Mutating a minibinder against a DUF4157 domain-containing protein

The target is a DUF4157 domain-containing protein from Sphingobacteriaceae, possibly a single domain of it: MFKFKGEFEKTAIYETKLFGKGTGLTIPGIGIIVGEEIFSKNKDPWLIKHEYGHILQKAKYGHFKFYTQIAIKSLCSAAKQSIFNHHQHAFHPVEIAANQLAYEYFNQPKDWPVKRFPLSAV

The starting binder is a 91-residue miniprotein: SREAEAVRAVSAYLRPEARAFLEAMPEGDPPSDDEVYIARKVLFGAEGFSELLSFMAKRNPAFLRELRDLAREYFGAEGRLLREFERALNS

Here is the predicted structure of the unmutated complex.
């Protein structure tokens, strides 16, 4: 069901049929989980970097705060976007914070997709 | 897709109160056990979350036990998430 596909920045990457394109889940004690071919065929390298931002969040804030405040807020925000087409999960503060960490970690890429992975609320 | 199927399944369940509750959920406040329960049904569907937990239990059972203990501390012994973690660890 979940297939190991390699590592990205020493983090395990798994692919699953359960996820569609553009969907990722970061569980720092396990790794990053994405849809089929996303990592193995390099179909969405920006999603991988975004999800790595959540690895950096866990490293910054620690186990307890990450899971009780950051991860479950991100989960609930994603669910809200799935139901309400006007909800902008990408602009949730937790998601923006992950993007900011990834942006800095990967040396401020000039082609960072700011519309998809915003670096600020405005 | 799996996401589209999850949305349909939860939409069939969602009463106006549950939808309004998700819509009003405060940005800064931690979600409740019930809010997390609704969110995971939306994102993973009826069986998807169970499959994820089984994967986690096989890959790193010590880590899943840490999450179970955290869920007990944060949501209490009567939480739905705690019971799901325990089922996965005992399977």
């Amino acid at each position: 069901m979940f297939k190991f596909k390699g590592e990205f920045e020493k983090t395990a990457i798994y692919e699953t049929k359960l996820f569609g394109k553009g969907t990722g889940l970061t569980i720092p004690g396990i790794g990053i989980i994405v849809g089929e071919e996303i990592f193995s065929k390099n179909k969405d390298p920006w999603l991988i970097k975004h999800e790595y931002g959540h690895i950096l969040q866990k490293a910054k804030y620690g186990h307890f705060k990450f899971y009780t405040q950051i991860a479950i807020k991100s989960l609930c925000s994603a669910a809200k976007q799935s139901i309400f087409n006007h909800h902008q999960h990408a602009f949730h503060p937790v998601e923006i914070a992950a993007n900011q960490l990834a942006y800095e970690y990967f040396n401020q890429p000039k082609d960072w997709p700011v519309k998809r992975f915003p670096l600020s609320a405005v | 897709s799996r996401e589209a199927e999850a949305v349909r399944a939860v939409s069939a369940y969602l009463r106006p109160e549950a939808r309004a509750f998700l819509e009003a959920m405060p940005e800064g406040d931690p979600p409740s056990d019930d809010e997390v329960y609704i969110a995971r049904k939306v994102l993973f569907g009826a069986e998807g979350f169970s499959e994820l937990l089984s994967f986690m239990a096989k890959r790193n059972p010590a880590f899943l036990r840490e999450l179970r203990d955290l869920a007990r501390e944060y949501f209490g012994a009567e939480g739905r998430l705690l019971r799901e973690f325990e089922r996965a660890l005992n399977s």

All structures here are models, and all effects on binding are predicted from them rather than measured.

What happens when the starting binder, our first reference, takes Phe55Asp and Arg59Met in helix 4? Predicted binding is greatly reduced, and the variant has no reliable placement. Phe55 lay against the target's Phe2, Tyr14 and Ile30, while Arg59 hydrogen-bonded to that tyrosine and touched Ile30. Aspartate brings charge to a greasy patch and methionine cannot replace the bond, so either could be responsible.

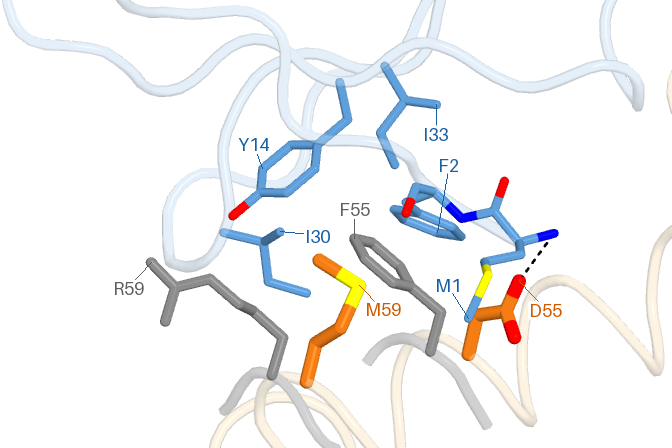
Phe55Asp and Arg59Met near the target's Phe2, Tyr14 and Ile30, with old side chains gray, new ones orange and target residues blue. Here and below, any dashes link polar atoms that lie close in one sampled model; some don't hold up in repeat predictions, and the text doesn't count them.

How do Glu3Phe in helix 1 and Asn60Leu in the loop after helix 4 fare? The pair is computed to be highly unfavorable, leaving the binding mode unresolved. Glu3 had no lasting contact with the target, but Asn60 hydrogen-bonded to the backbone of its Gly29. Leucine's side chain cannot do that, a plausible cause, though the new phenylalanine may also contribute.

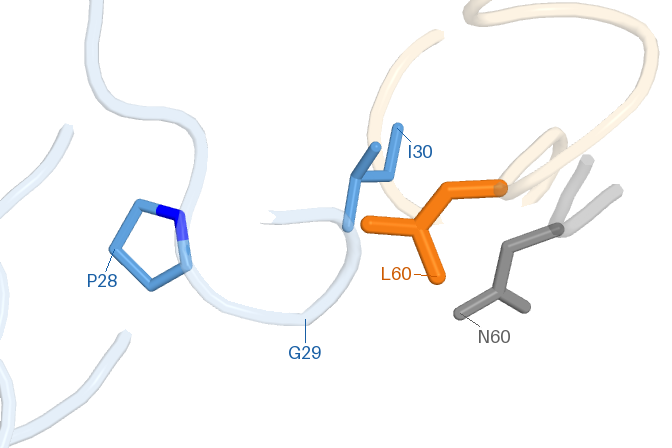
Asn60Leu beside the target's Pro28, Gly29 and Ile30.

What about Val42Lys with Leu43Val in helix 3? The modelled interface deteriorates. Val42 touched the target's Ala79 and Ile83, whereas lysine holds no steady contact. Leu43 covered the target's Leu75, Ala78 and Ala79, but the shorter valine reaches only Leu75. The binder shifts, bringing its Phe55 to the target's Ile33 and its Asn60 to Ile30, apparently without making up for the lost packing.

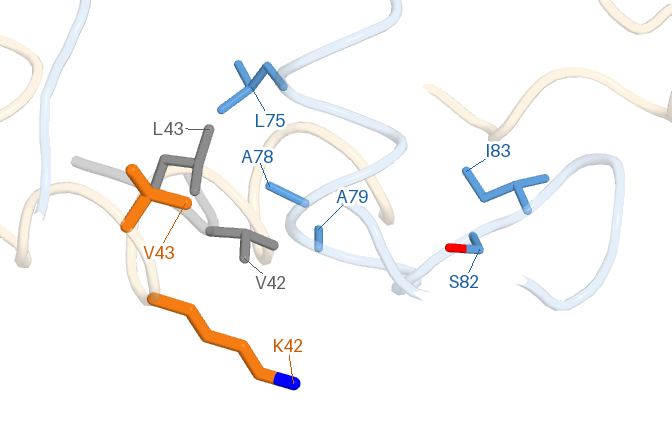
Val42Lys and Leu43Val facing the target's Leu75, Ala78, Ala79 and Ile83.

Where do the loop mutations Met25Glu and Asn60Val lead? They are predicted to be harmful. Met25 rested on the target's Cys76, and glutamate finds no stable partner. Val60 touches the target's Gly29 and Ile30 but lacks asparagine's hydrogen bond. The binder also sits differently, so the cost is hard to assign to either site.

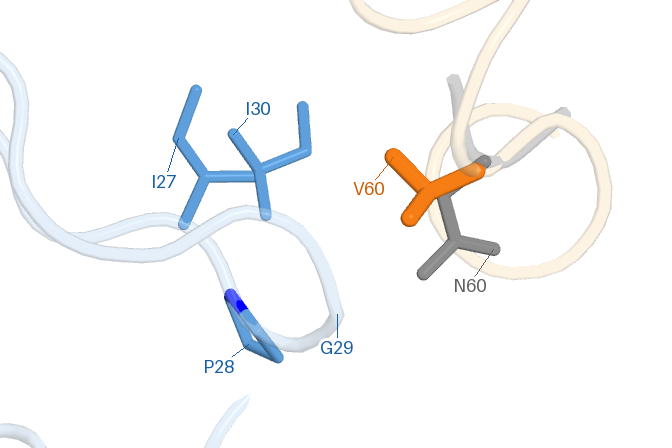
Asn60Val near the target's Gly29 and Ile30, with the old binder overlaid on the new pose.

What comes of Arg19Met in helix 2 and Leu52Gly in helix 4? Predicted binding falls sharply, and no trustworthy complex emerges. Arg19 only grazed the target's Ile83 and Phe84, while Leu52 nestled against its Phe2 and Leu25. Glycine removes that side chain and tends to loosen helices, making it the likelier cause.

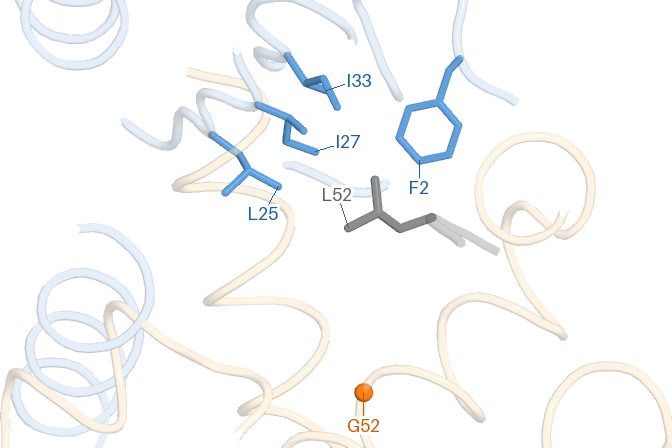
Leu52Gly near the target's Phe2, Leu25, Ile27 and Ile33, with the variant overlaid on the earlier pose.

How does the binder respond to Met56Leu in helix 4 with Asn60Asp? The combination is computed to be unfavorable. Leucine keeps methionine's contacts with the target's Ile27 and Ile30. Aspartate touches Ile30 but loses the bond to Gly29, which the binder's Phe63 also stops touching. Asparagine's amide can donate a hydrogen bond and a carboxylate cannot, which may explain why a similar shape is not enough.

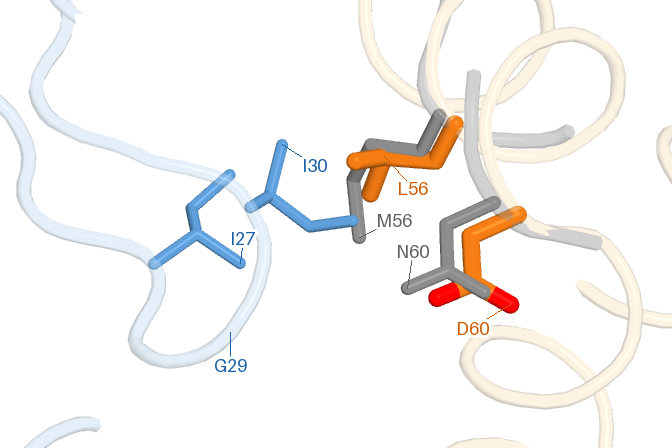
Met56Leu and Asn60Asp beside the target's Ile27, Gly29 and Ile30.

And Pro31Leu, in the loop before helix 3, with Phe55Ala? These are predicted to be strongly deleterious, with no dependable docking. Pro31 sat on the target's Ile72, Lys73 and Cys76, and its ring probably stiffened the loop. Alanine is too small to span the target's Phe2, Tyr14 and Ile30 as Phe55 did. Two separate patches may suffer at once.

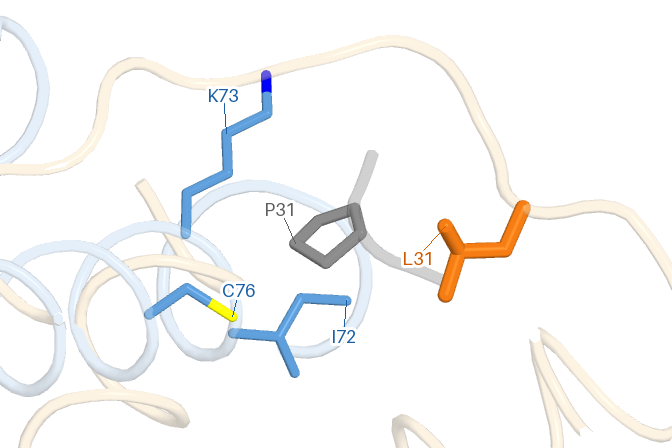
Pro31Leu near the target's Ile72, Lys73 and Cys76, with the variant overlaid on the earlier pose.

What do Leu43Arg and, in helix 5, Tyr74Glu do? Predicted binding is reduced, and the binder's position becomes uncertain. Leu43 lay on the target's Leu75, Ala78 and Ala79, and Tyr74 on its Thr68. Both mutations put charge where uncharged side chains packed, probably making those surfaces costlier to bury.

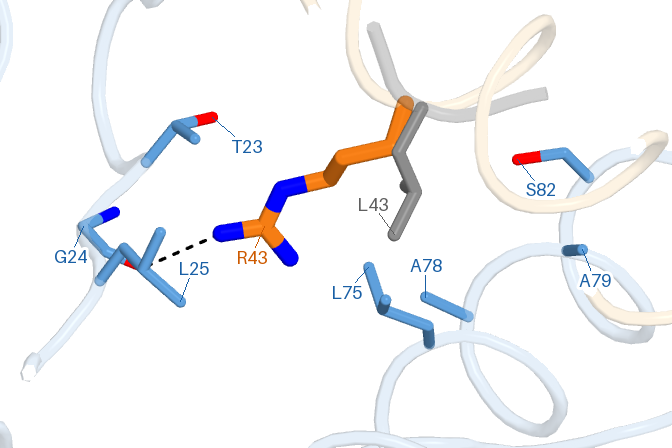
Leu43Arg near the target's Leu75, Ala78 and Ala79.

What is the effect of Arg19Gln with Arg59Tyr? It is computed to be very unfavorable, and no convincing arrangement is found. Arg19 was marginal to the interface, but Arg59 reached the target's Tyr14 and Ile30. Tyrosine can form hydrogen bonds too, yet its rigid ring may not reproduce the geometry of arginine's long, flexible chain.

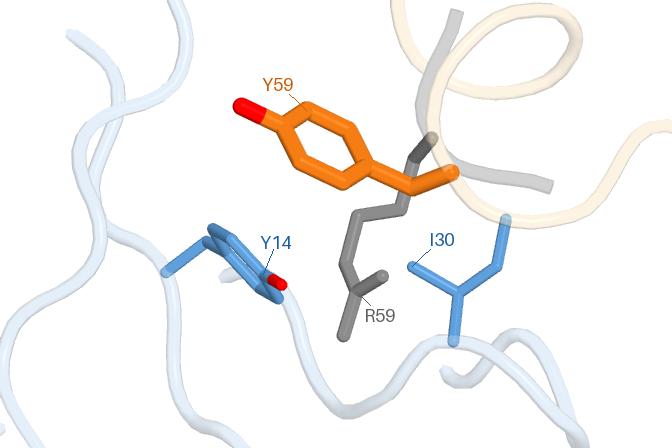
Arg59Tyr beside the target's Tyr14 and Ile30.

How about Phe55Tyr together with Arg59Phe? The modelled interface deteriorates badly, to the point that new contacts cannot be read. Tyrosine adds a hydroxyl to the ring that met the target's Phe2, Tyr14 and Ile30, and phenylalanine gives up arginine's bond to Tyr14. Every replacement of Arg59 has fared poorly, which suggests it matters, although each came with another mutation.

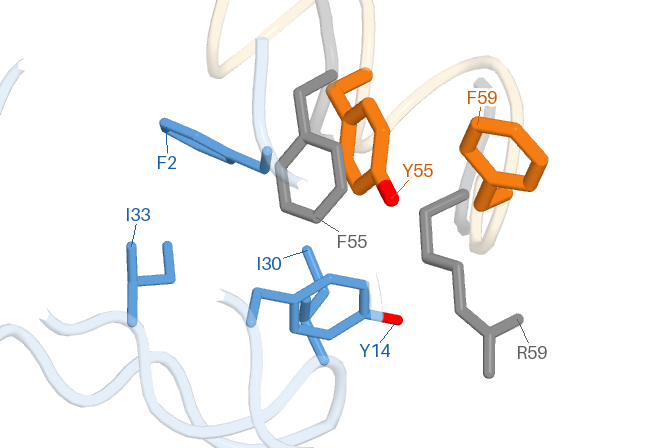
Phe55Tyr and Arg59Phe among the target's Phe2, Tyr14, Ile30 and Ile33.

What follows from Val42Asn and Leu52Tyr? They are predicted to be very harmful, and the binder settles into no credible position. Asparagine puts a polar group where valine met the target's Ala79 and Ile83. Tyrosine may be too bulky for leucine's place against the target's Phe2 and Leu25. With the glycine variant, this hints that binder position 52 needs a medium-sized hydrophobic residue.

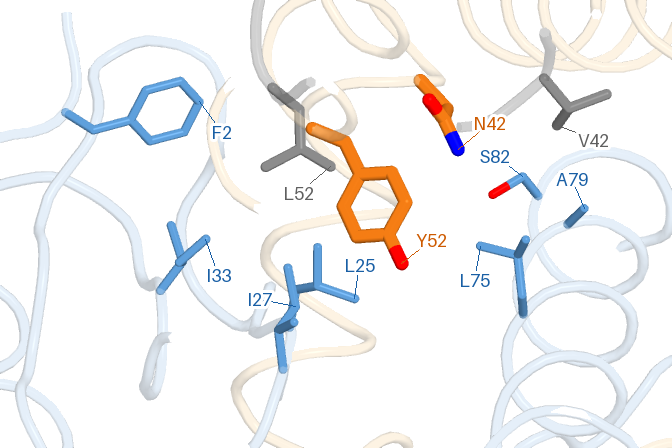
Leu52Tyr and Val42Asn near the target's Phe2, Leu25, Leu75 and Ala79, with the variant overlaid on the earlier pose.

What happens with Glu66Lys and Tyr74Phe, both in helix 5? Predicted binding is improved, and this variant becomes the reference. Glu66 only brushed the target's His63, whereas lysine lies against it, perhaps helped by its longer hydrocarbon stem. Phenylalanine keeps tyrosine's contact with the target's Thr68. The gain comes despite a lost hydrogen bond from the binder's Gly28 backbone to the target's Lys73, and neither mutation can be credited alone.

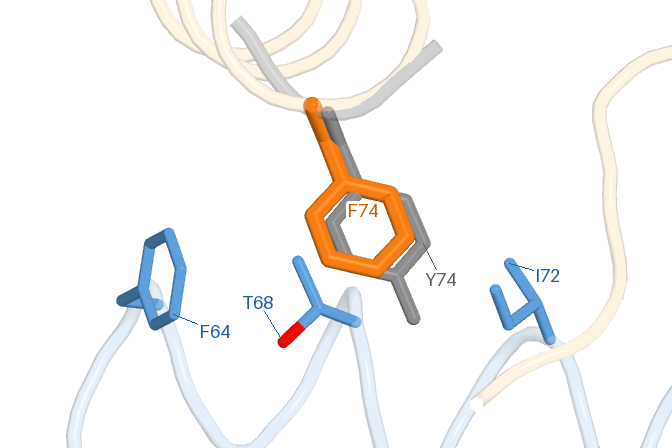
Tyr74Phe near the target's Phe64, Thr68 and Ile72.

How does that reference take Arg40Phe in helix 3 with Phe74Tyr, which restores the original residue? The modelled interface improves, and both are carried forward alongside Lys66. Arg40 scarcely reached the target's Leu75, but phenylalanine packs against it, a natural hydrophobic pairing and a likely source of the gain. Either ring at binder position 74 touches the target's Thr68. The binder's Leu52 loses a contact with the target's Ile27.

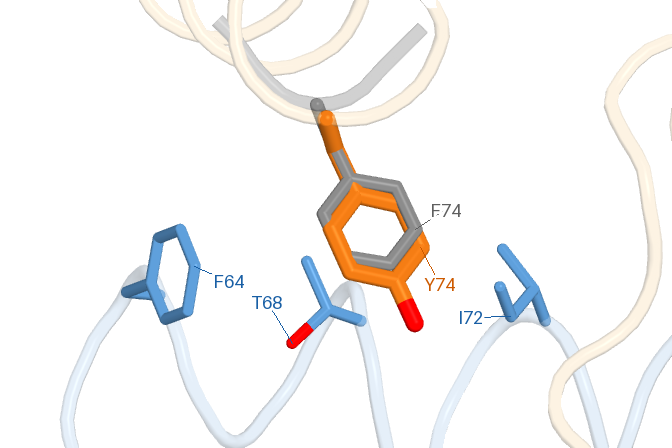
Phe74Tyr near the target's Phe64, Thr68 and Ile72.

What about Glu27Ala, in the loop before helix 3, with Ala39Glu in that helix? The pair is predicted to be severely deleterious, and the complex is no longer well defined. Glu27 hydrogen-bonded to the target's His92, which alanine's side chain cannot do. Ala39 fitted against the target's Leu75 and Cys76, where a larger, charged glutamate probably has little room.

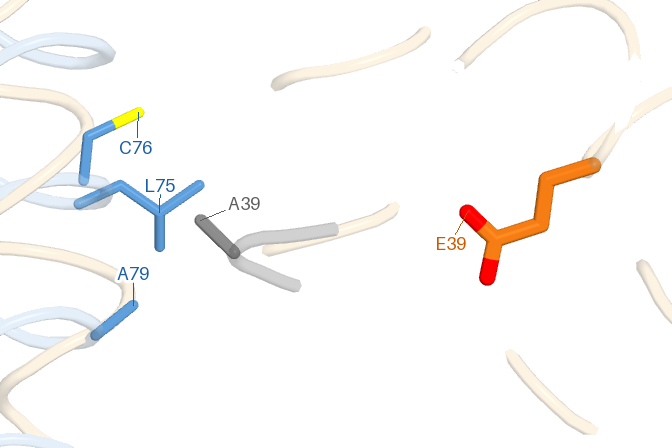
Ala39Glu facing the target's Leu75, Cys76 and Ala79, with the variant overlaid on the earlier pose.

Where do Phe63Trp and Leu70Arg in helix 5 take the design? Predicted binding is much reduced. Phe63 touched the target's Ile27, Gly29, Ile30 and Tyr67. Tryptophan keeps Gly29 and Tyr67, hydrogen-bonds to the latter and adds Pro28 and His63, but leaves both isoleucines. Leu70 covered the target's Phe64, Tyr67 and Thr68, while arginine retains only Phe64. New contacts elsewhere with the target's Ile30 and Ile72 seem unable to repay the lost hydrophobic fit.

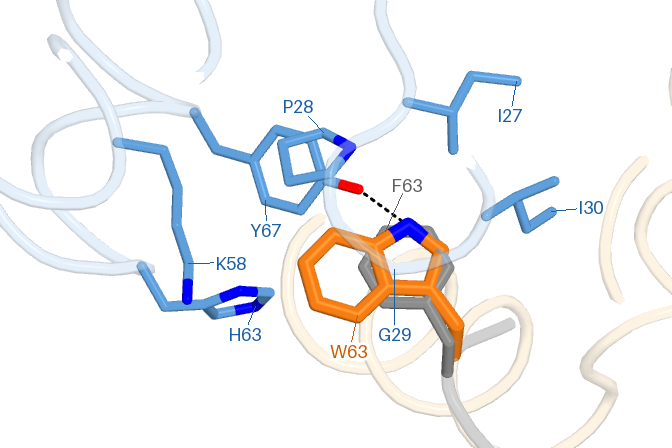
Phe63Trp among the target's Ile27, Pro28, Gly29, Ile30, His63 and Tyr67.

What comes of Leu22Val in helix 2 and Pro26Arg in the following loop? They are predicted to be beneficial, and both are kept. Leu22 barely reached the target's Lys80 and Ile83, whereas valine packs against Ile83 and Phe84. Neither residue at position 26 holds a steady contact. The binder's Val7, Ala18 and Phe21 now meet the target's Phe84, Ile83 and Cys76 respectively, while its Glu23 leaves Phe84 and its Met25 leaves Cys76. This region seems to resettle, perhaps through the smaller valine, the altered loop or both.

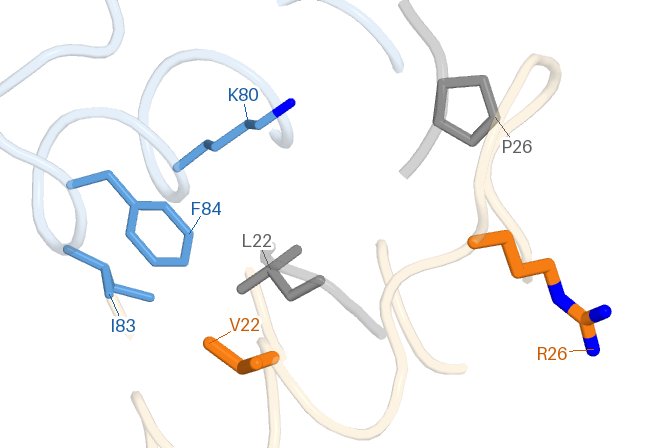
Leu22Val and Pro26Arg, shown with the target's Lys80, Ile83 and Phe84.

That variant is the best overall. It carries Leu22Val, Pro26Arg, Arg40Phe and Glu66Lys, its interface is modelled with confidence, and its predicted binding is greatly improved over the start.

Its sequence is: SREAEAVRAVSAYLRPEARAFVEAMREGDPPSDDEVYIAFKVLFGAEGFSELLSFMAKRNPAFLRKLRDLAREYFGAEGRLLREFERALNS

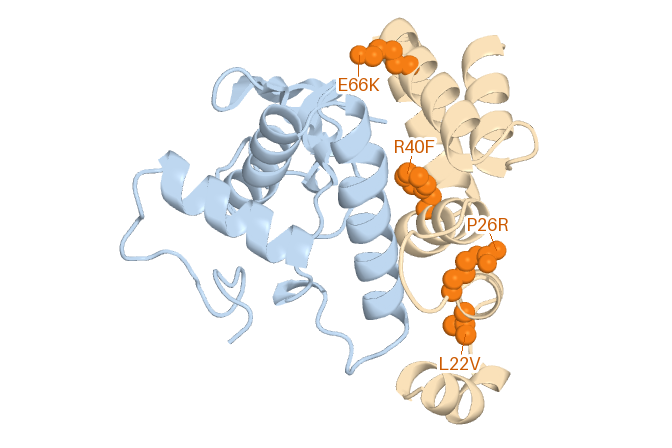
The whole final complex, with the target pale blue, the binder pale orange and side chains that differ from the start as orange spheres.

What, then, does this target want? Mutations came in pairs, so preferences at single positions are inferences, but the predictions favor a broad hydrophobic face. Along the target's helical stretch from Ile72 to Phe84, that means the binder's Pro31, a small Ala39, aliphatic Val42 and Leu43, and aromatic Phe40, with Phe21 and Val22 extending the coverage. Against the target's Phe2, Tyr14, Leu25, Ile27 and Ile30, it means the binder's Leu52, Phe55, Met56 and Phe63. The target's Phe64, Tyr67 and Thr68 suit the binder's Leu70, with an aromatic residue at 74 on Thr68.

The predictions also favor keeping the binder's Arg59 bonded to the target's Tyr14 and its Asn60 to the Gly29 backbone, with Lys66 beside the target's His63. They weigh against adding charge to the hydrophobic contacts, shrinking or enlarging well-fitted side chains, and trading those hydrogen bonds for packing. Gains are most likely at the margins, where a residue that only grazes the target can be replaced by one that rests on it.